The target is a bacterial carboxypeptidase family protein, and the sequence used may be only one domain of it.

Target sequence: MKMKLVDSNSKKPLANTRMQLQIKGKNSGFLTLTTDPKGEFTLDDKYKNQQMTASVNGMQSQWTTISENATIQIASRQSVMEKMK

Starting binder, a nanobody numbered sequentially along the chain: QVQLVESGGGLVQPGGSLRLSCAASGSFSEDYLVGWYRQAPGKQRELVAHITSDGRTNYADSVKGRFTISRDNAKNTVYLQMNSLKPEDTAVYYCNEFELLGEVPGQYEVRPLNSWGQGTQVTVSS

Co-folded model of the target and the binder:
């Protein structure tokens, strides 16, 4: 399954970004992976319909359902600083 | 399944050191990783370090150069030496055994084999 990581404020893809995933449910797991230049990544189909959360640089996403073309939204430190202006 | 008990936590000032121990009730499996994870209040559990049965190590980026995972098979114990501690390291630290599901360039995937224990609290504050 292919999915995408985006900045929750700008909605831009987070390319080449190292993250930790925690997956809960029937097939629990922990992953460390890096998104591609399009901000995309893949997960094994065994995780389909389970919940995941991502962590990047101390920022954490909401729990997101794992499915084809799902999008994880996470705030970047830079976009948070810009929004506070 | 072996039972795992975490110990060695405490209160320490920034820049200080602690050594955590993960003691097993029997021998660790040759087929599984042993690892440390941590959870700060209001956050999800995150990787700190893994060690394989043959001694290969993997670290989270946030702890590289400061933390060292090691094992003593004669004592059925895995250690986490934590140096140059920062307030950001404040968390409950847990150990577990893990099945390695995949290791390819840019990816690392593990599955915990046991229920999580109570952990050991590490508090870094002035």
């Amino acid at each position: 399954m292919k999915m995408k990581l985006v900045d929750s404020n700008s909605k831009k893809p987070l390319a080449n970004t190292r993250m930790q995933l925690q997956i809960k449910g029937k097939n629990s797991g922990f992953l460390t992976l890096t998104t591609d230049p399009k901000g995309e990544f893949t997960l094994d189909d065994k995780y389909k319909n389970q919940q995941m959360t991502a962590s990047v640089n101390g920022m954490q996403s909401q729990w997101t359902t794992i499915s084809e073309n799902a999008t994880i939204q996470i705030a970047s430190r830079q976009s948070v600083m810009e929004k506070m202006k | 399944q072996v039972q795992l008990v975490e110990s060695g936590g405490g209160l320490v000032q920034p820049g200080g050191s602690l050594r955590l121990s993960c003691a097993a009730s029997g021998s660790f499996s040759e087929d599984y990783l042993v690892g440390w994870y941590r959870q700060a209040p209001g956050k999800q559990r995150e990787l700190v370090a893994h060690i394989t049965s043959d001694g290969r190590t993997n670290y989270a980026d946030s702890v590289k150069g400061r933390f060292t995972i090691s094992r003593d098979n004669a004592k059925n114990t895995v250690y986490l030496q934590m140096n140059s501690l920062k307030p950001e390291d404040t968390a409950v630290y847990y150990c577990n055994e893990f099945e390695l599901l995949g290791e390819v360039p840019g990816q690392y995937e593990v599955r915990p084999l046991n229920s999580w224990g109570q952990g050991t609290q590490v508090t870094v504050s002035s």

Every structure here is a prediction, and every verdict on binding is computed from the interfaces in those predictions; nothing has been measured.

The first step is Phe98 to Thr, near the beginning of the binder's CDR3. Phe98 has no steady contact with the target. With Thr in place, predicted affinity increases, and Thr98 is carried forward in the reference. Thr98 doesn't touch the target either, so the effect looks indirect. Elsewhere, the binder's Leu47 now rests against target Phe30 and its Arg111 hydrogen-bonds to the backbone of target Ser28, while Gln44, Glu109 and Trp116 each lose a packing contact. The contacts don't show how residue 98 causes this.

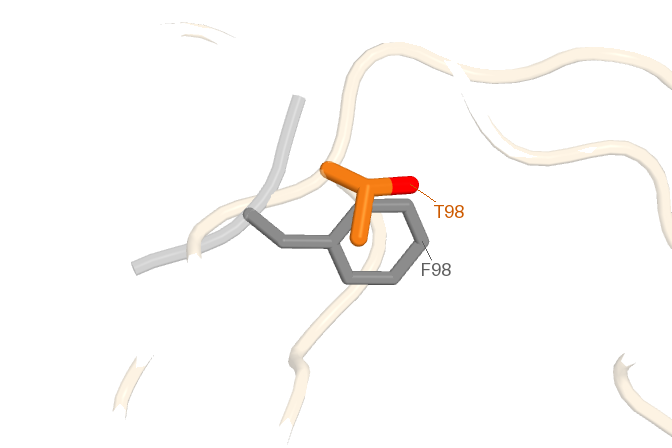
Phe98 to Thr, with the old side chain in gray and the new one in orange; no target residue, which would be blue, is close enough to be drawn. These views use one predicted model apiece and draw its polar contacts as dashes; some don't hold up in repeat predictions, and the text doesn't count them.

Next comes Val110 to Leu, later in CDR3. Val110 pairs with target Phe30, backbone to backbone. In silico the substitution is neutral, and the reference keeps Val110. Leu110 preserves the backbone hydrogen bond, which any side chain could in principle allow. Around it, binder Arg45 takes up packing against Phe30 as binder Leu47 gives it up, an exchange that may explain the level result.

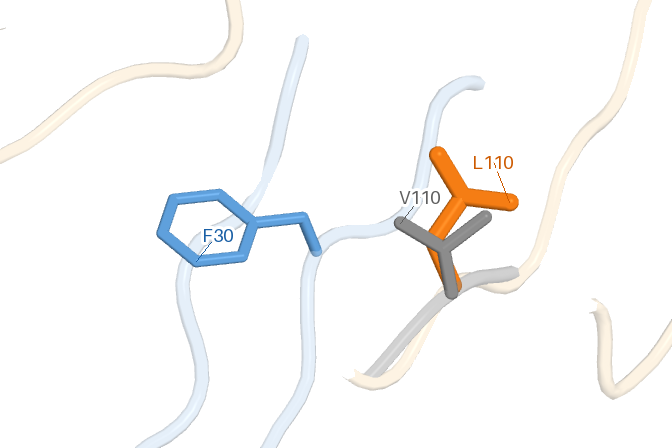
Val110 to Leu beside target Phe30.

Arg111 to Met alters the neighboring CDR3 position, where the Arg side chain hydrogen-bonds to the backbone of target Ser28. The modelled interaction gets weaker, so Arg111 stays. Met111 does lie against Ser28, and binder Arg45 and Glu109 even gain contacts with target Phe30 and Tyr47. A likely reason for the loss is polarity: Met's nonpolar side chain cannot replace the hydrogen bond.

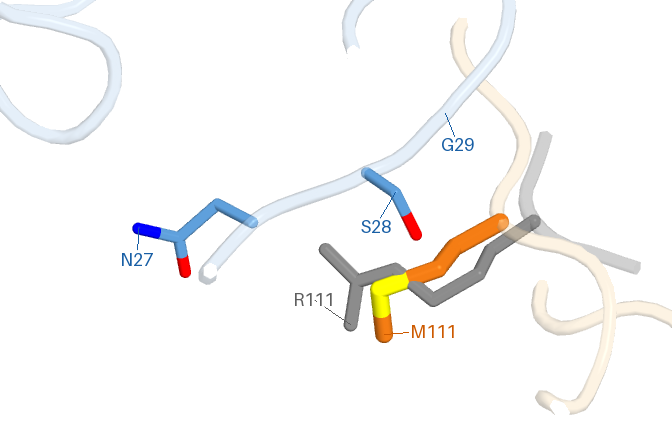
Arg111 to Met near target Asn27, Ser28 and Gly29.

The fourth step shortens an acid, Glu109 to Asp, in the middle of CDR3. Glu109 lies against target Leu31, forms a salt bridge with target Lys46 and hydrogen-bonds to target Tyr47. Computed binding goes down, and Glu109 remains in the reference. Asp109 keeps only the contact with Leu31. It carries the same charge on a shorter side chain, so it probably falls short of Lys46 and leaves that charge unpaired beside a nonpolar residue.

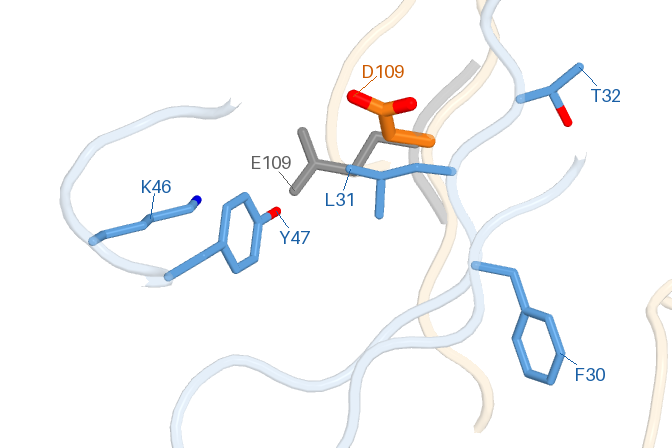
Glu109 to Asp among target Phe30, Leu31, Thr32, Lys46 and Tyr47.

Two CDR3 substitutions then arrive together: Gly106 to Lys and Glu109 to Trp. Gly106 only grazes target Thr32, Leu33 and Thr34, while Glu109 makes the contacts just described. The pair underperforms the reference in silico and is dropped. Trp109 covers target Phe30 and Leu31 but loses the polar links to Lys46 and Tyr47, and binder Arg111 loses its hydrogen bond to Ser28. Lys106 comes near target Arg18, where like charges may repel. How much each substitution contributes is unknown.

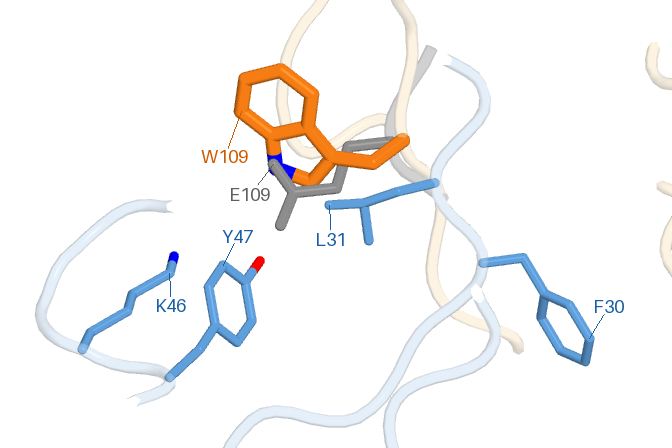
Glu109 to Trp near target Phe30, Leu31, Lys46 and Tyr47.

Position 111 is tried again with Arg111 to Tyr, again replacing the side chain that hydrogen-bonds to the backbone of Ser28. Predicted affinity decreases sharply, and the reference is unchanged. The model finds no dependable placement for the altered binder, so there are no new contacts to interpret. One possibility is that a bulky aromatic ring is a poor stand-in for a long, flexible, charged side chain here.

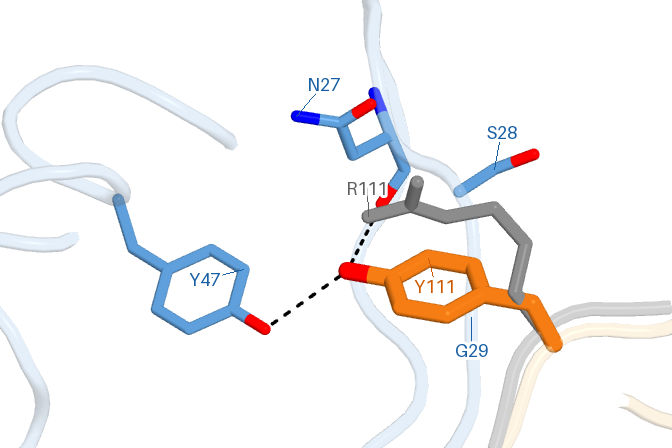
Arg111 to Tyr, with target Asn27, Ser28, Gly29 and Tyr47 drawn.

Another pair follows: Tyr108 to Phe and Arg111 to Leu. Tyr108 lies against target Thr32 and shares a backbone-to-backbone hydrogen bond with it; Arg111 holds the Ser28 backbone. The double variant is predicted to bind far worse, and neither substitution is kept. Its pose is also unreliable. Leu111 cannot form the hydrogen bond that Arg111 makes, which may contribute, but the share due to Phe108 can't be separated out.

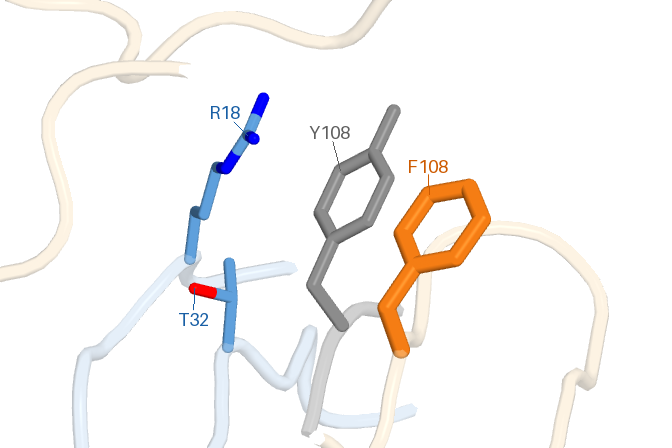
Tyr108 to Phe near target Arg18 and Thr32.

Arg111 to Val puts a small, branched, nonpolar residue where Arg reaches the backbone of Ser28. The modelled interaction gets much weaker, and Arg111 is retained. Once more the prediction gives no trustworthy pose. The likely reason matches the one for Met: Val has no polar group with which to replace the hydrogen bond, and it is shorter as well.

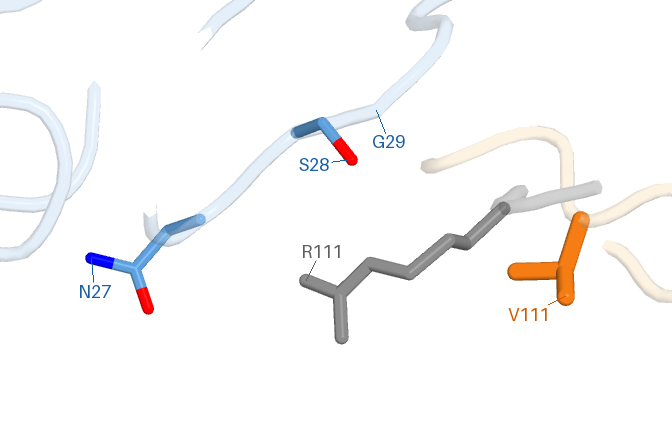
Arg111 to Val near target Asn27, Ser28 and Gly29.

The ninth step joins Glu109 to Val with Val110 to Tyr. Glu109 still contacts target Leu31, Lys46 and Tyr47, and Val110 still pairs with the backbone of Phe30. Computed binding goes down by a wide margin, leaving the reference as it was. The binder's placement is uncertain, so no contacts can be relied on, and nothing here shows whether Val109, Tyr110 or the combination is to blame.

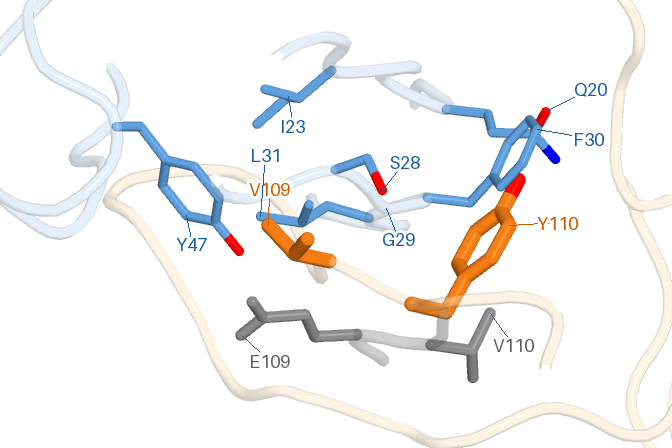
Glu109 to Val and Val110 to Tyr, laid onto the earlier design's pose, with target residues including Phe30, Leu31 and Tyr47.

Tyr108 to Val and Glu109 to Met are introduced together. Tyr108 contributes packing and a backbone hydrogen bond at target Thr32; Glu109 contributes its salt bridge with Lys46, its hydrogen bond to Tyr47 and its contact with Leu31. This pair far outperforms the reference in silico, and both substitutions are carried forward. Val108 keeps the backbone bond to Thr32. Met109 gives up the polar links and settles against target Gly29, Leu31 and Tyr47, a surface that plausibly suits a long nonpolar side chain. The two were not tested apart, so the credit is shared.

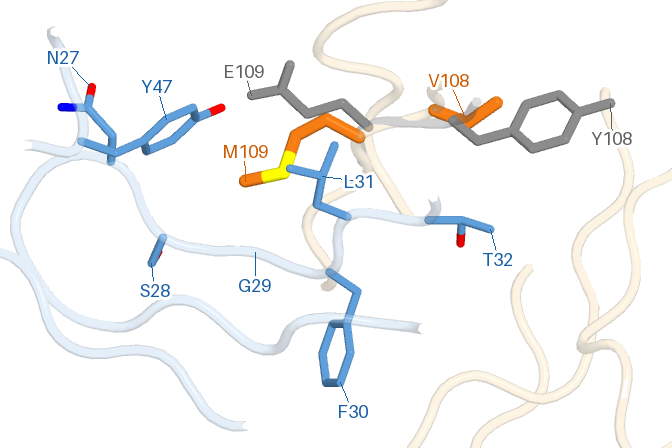
Glu109 to Met and Tyr108 to Val, with target residues including Gly29, Leu31, Thr32 and Tyr47.

Pro105 to Arg, in the first half of CDR3, replaces a residue with no steady target contact. Predicted affinity holds level, and Pro105 stays. Arg105 finds no steady partner on the target either. The one recorded change is that binder Asn58, in CDR2, loses its hydrogen bond to target Arg18, which suggests that this bond matters little to the prediction.

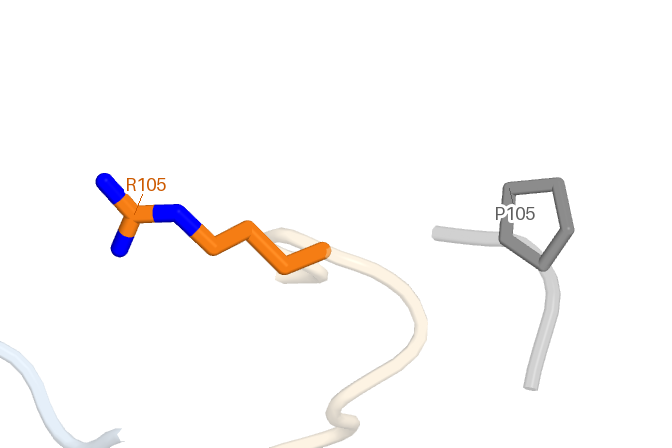
Pro105 to Arg, with the old binder laid onto the new pose; no target residue is close enough to be drawn.

Val110 to Phe returns to the residue whose backbone pairs with target Phe30. The variant is predicted to bind far worse, so Val110 remains. Yet Phe110 retains the backbone bond and adds packing on Phe30 and Thr32, and binder Glu46 gains a hydrogen bond to target Ser55. Against that, binder Tyr37 and Leu47 both lose their contact with Phe30. The larger aromatic side chain probably crowds them out.

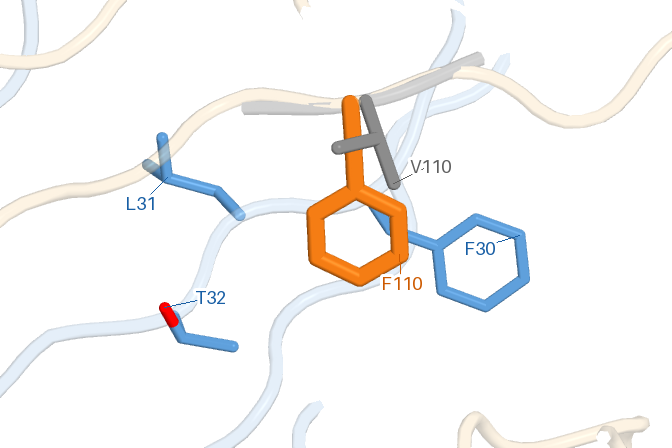
Val110 to Phe near target Phe30, Leu31 and Thr32.

Asn58 to Asp, in CDR2, is combined with Met109 to Leu. Asn58 hydrogen-bonds to target Arg18, and Met109 lies against Gly29, Leu31 and Tyr47. The modelled interaction is essentially unchanged, and neither substitution is adopted. Asp58 forms a salt bridge with Arg18, as expected of opposite charges, while Leu109 keeps Gly29 and Leu31 but loses Tyr47. A small gain and a small loss may cancel, though the pair cannot prove it.

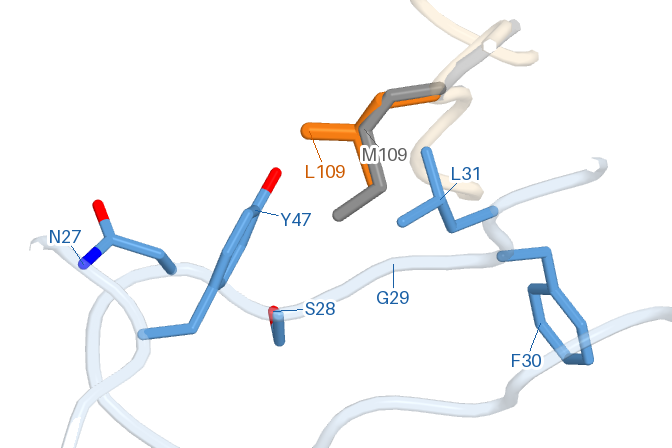
Met109 to Leu, with target residues including Gly29, Leu31 and Tyr47.

Glu103 to Leu changes a CDR3 residue that, in the current reference, has no steady contact with the target. Even so, predicted affinity drops steeply, and Glu103 is kept. Leu103 comes only loosely near target Lys46 and Tyr47. Binder Asn58 loses its bond to Arg18, and Val108 loses its backbone pairing with Thr32. Swapping a negative charge for a nonpolar group near Lys46 is a plausible problem, but the contacts alone don't account for so large a drop.

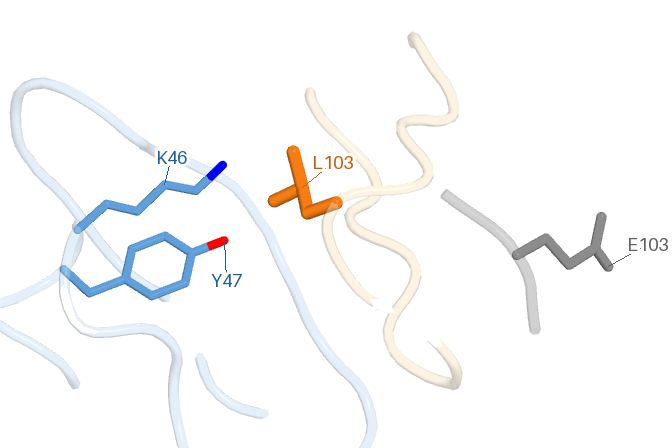
Glu103 to Leu near target Lys46 and Tyr47, with the old binder laid onto the new pose.

Val110 to Ala trims the side chain at the position that pairs with the backbone of Phe30. Computed binding goes down, and Val110 stays. Ala110 keeps its own backbone bond, Glu103 gains a salt bridge with target Lys46, and Met109 reaches Ser28, but Val108 loses its backbone bond to Thr32. Ala may simply be too small to fill the space that Val occupies.

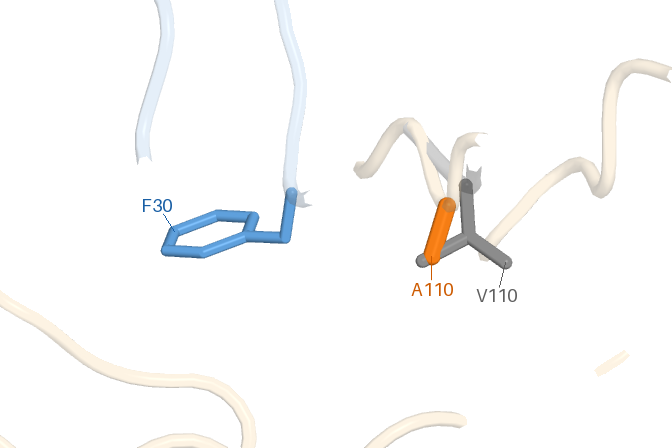
Val110 to Ala beside target Phe30.

Pro105 to Arg and Val110 to Phe are now combined. Pro105 has no steady contact; Val110 has its backbone bond to Phe30. The double variant falls far below the reference in silico and is set aside. Arg105 again touches nothing steadily, while Phe110 again packs against Phe30 and Thr32 as binder Leu47 loses Phe30. Phe110 alone gave a similar result and Arg105 alone was neutral, so the bulk at 110 is the likelier cause.

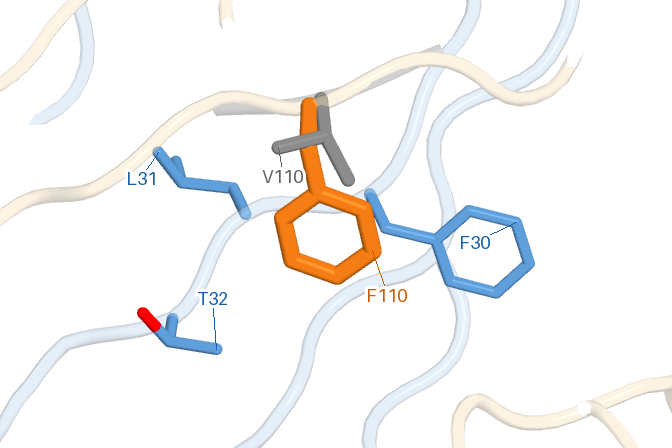
Val110 to Phe near target Phe30, Leu31 and Thr32.

Val104 to Pro alters a CDR3 residue that doesn't steadily touch the target. The modelled interaction gets stronger, and Pro104 joins the reference. It makes no steady contact itself, but its neighbor Glu103 now rests against target Leu31, forms a salt bridge with Lys46 and hydrogen-bonds to Tyr47. The opposite charges of Glu103 and Lys46 probably help; how Pro104 brings them together is not evident from the contacts.

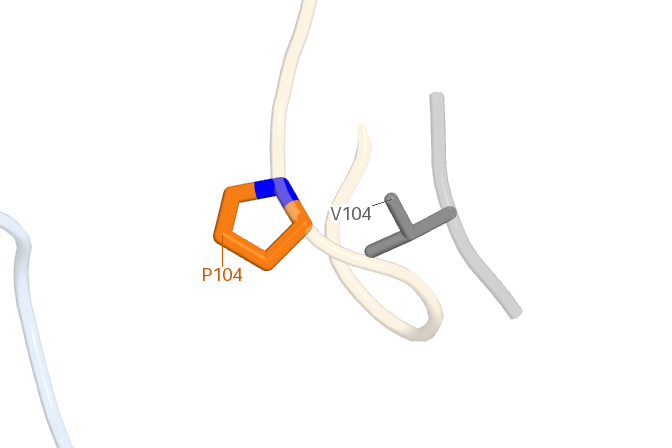
Val104 to Pro, with the old binder laid onto the new pose; no target residue is close enough to be drawn.

Ser53 to Tyr, in CDR2, is paired with Glu103 to Leu. Ser53 has no steady contact, whereas Glu103 now holds Leu31, Lys46 and Tyr47. The pair is predicted to bind far worse, and the reference stands. Tyr53 finds no steady contact and Leu103 only skims Leu31. Met109 also loses Phe30, and Arg111 trades its hydrogen bond for packing on Ser28. Losing the charge at 103 is a likely cause, since Leu103 alone also did badly, though Tyr53 may contribute.

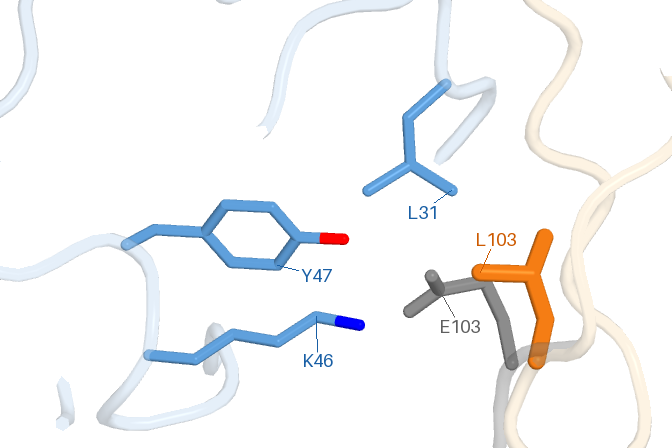
Glu103 to Leu near target Leu31, Lys46 and Tyr47.

The best design overall carries Phe98 to Thr, Val104 to Pro, Tyr108 to Val and Glu109 to Met, and its predicted binding is far better than the starting binder's.

Final binder: QVQLVESGGGLVQPGGSLRLSCAASGSFSEDYLVGWYRQAPGKQRELVAHITSDGRTNYADSVKGRFTISRDNAKNTVYLQMNSLKPEDTAVYYCNETELLGEPPGQVMVRPLNSWGQGTQVTVSS

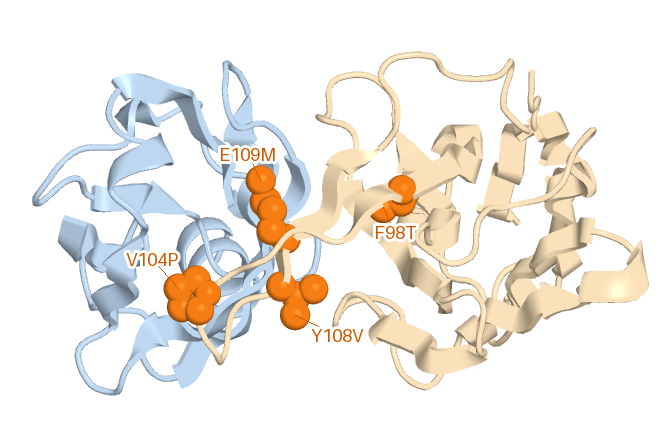
The whole final complex, target in pale blue and binder in pale orange, with the side chains at 98, 104, 108 and 109 that differ from the start shown as orange spheres.

For this target, the predictions favor a CDR3 that pairs with the strand around Phe30 and Thr32 through its own backbone, at binder positions 110 and 108. Position 110 wants a mid-sized nonpolar side chain: Val serves, Leu was neutral in an earlier reference, Ala is too little and Phe too much. At 109, a long nonpolar residue suits Gly29, Leu31 and Tyr47; Met arrived with Val108, so its own share is unproven, and Leu looks tolerable. Asp is best avoided there. Position 103 should stay Glu, which can pair with Lys46, and Leu is a poor choice. Position 111 should stay Arg for the Ser28 backbone, since Met, Val and Tyr all lower the prediction. Positions 98 and 104 show that residues without target contact can still matter. Tyr37, Leu47 and Pro112 against Phe30, and Asp61 with Arg18, also belong to the final modelled interface, but none was varied, so keeping them is a sensible default rather than a tested rule.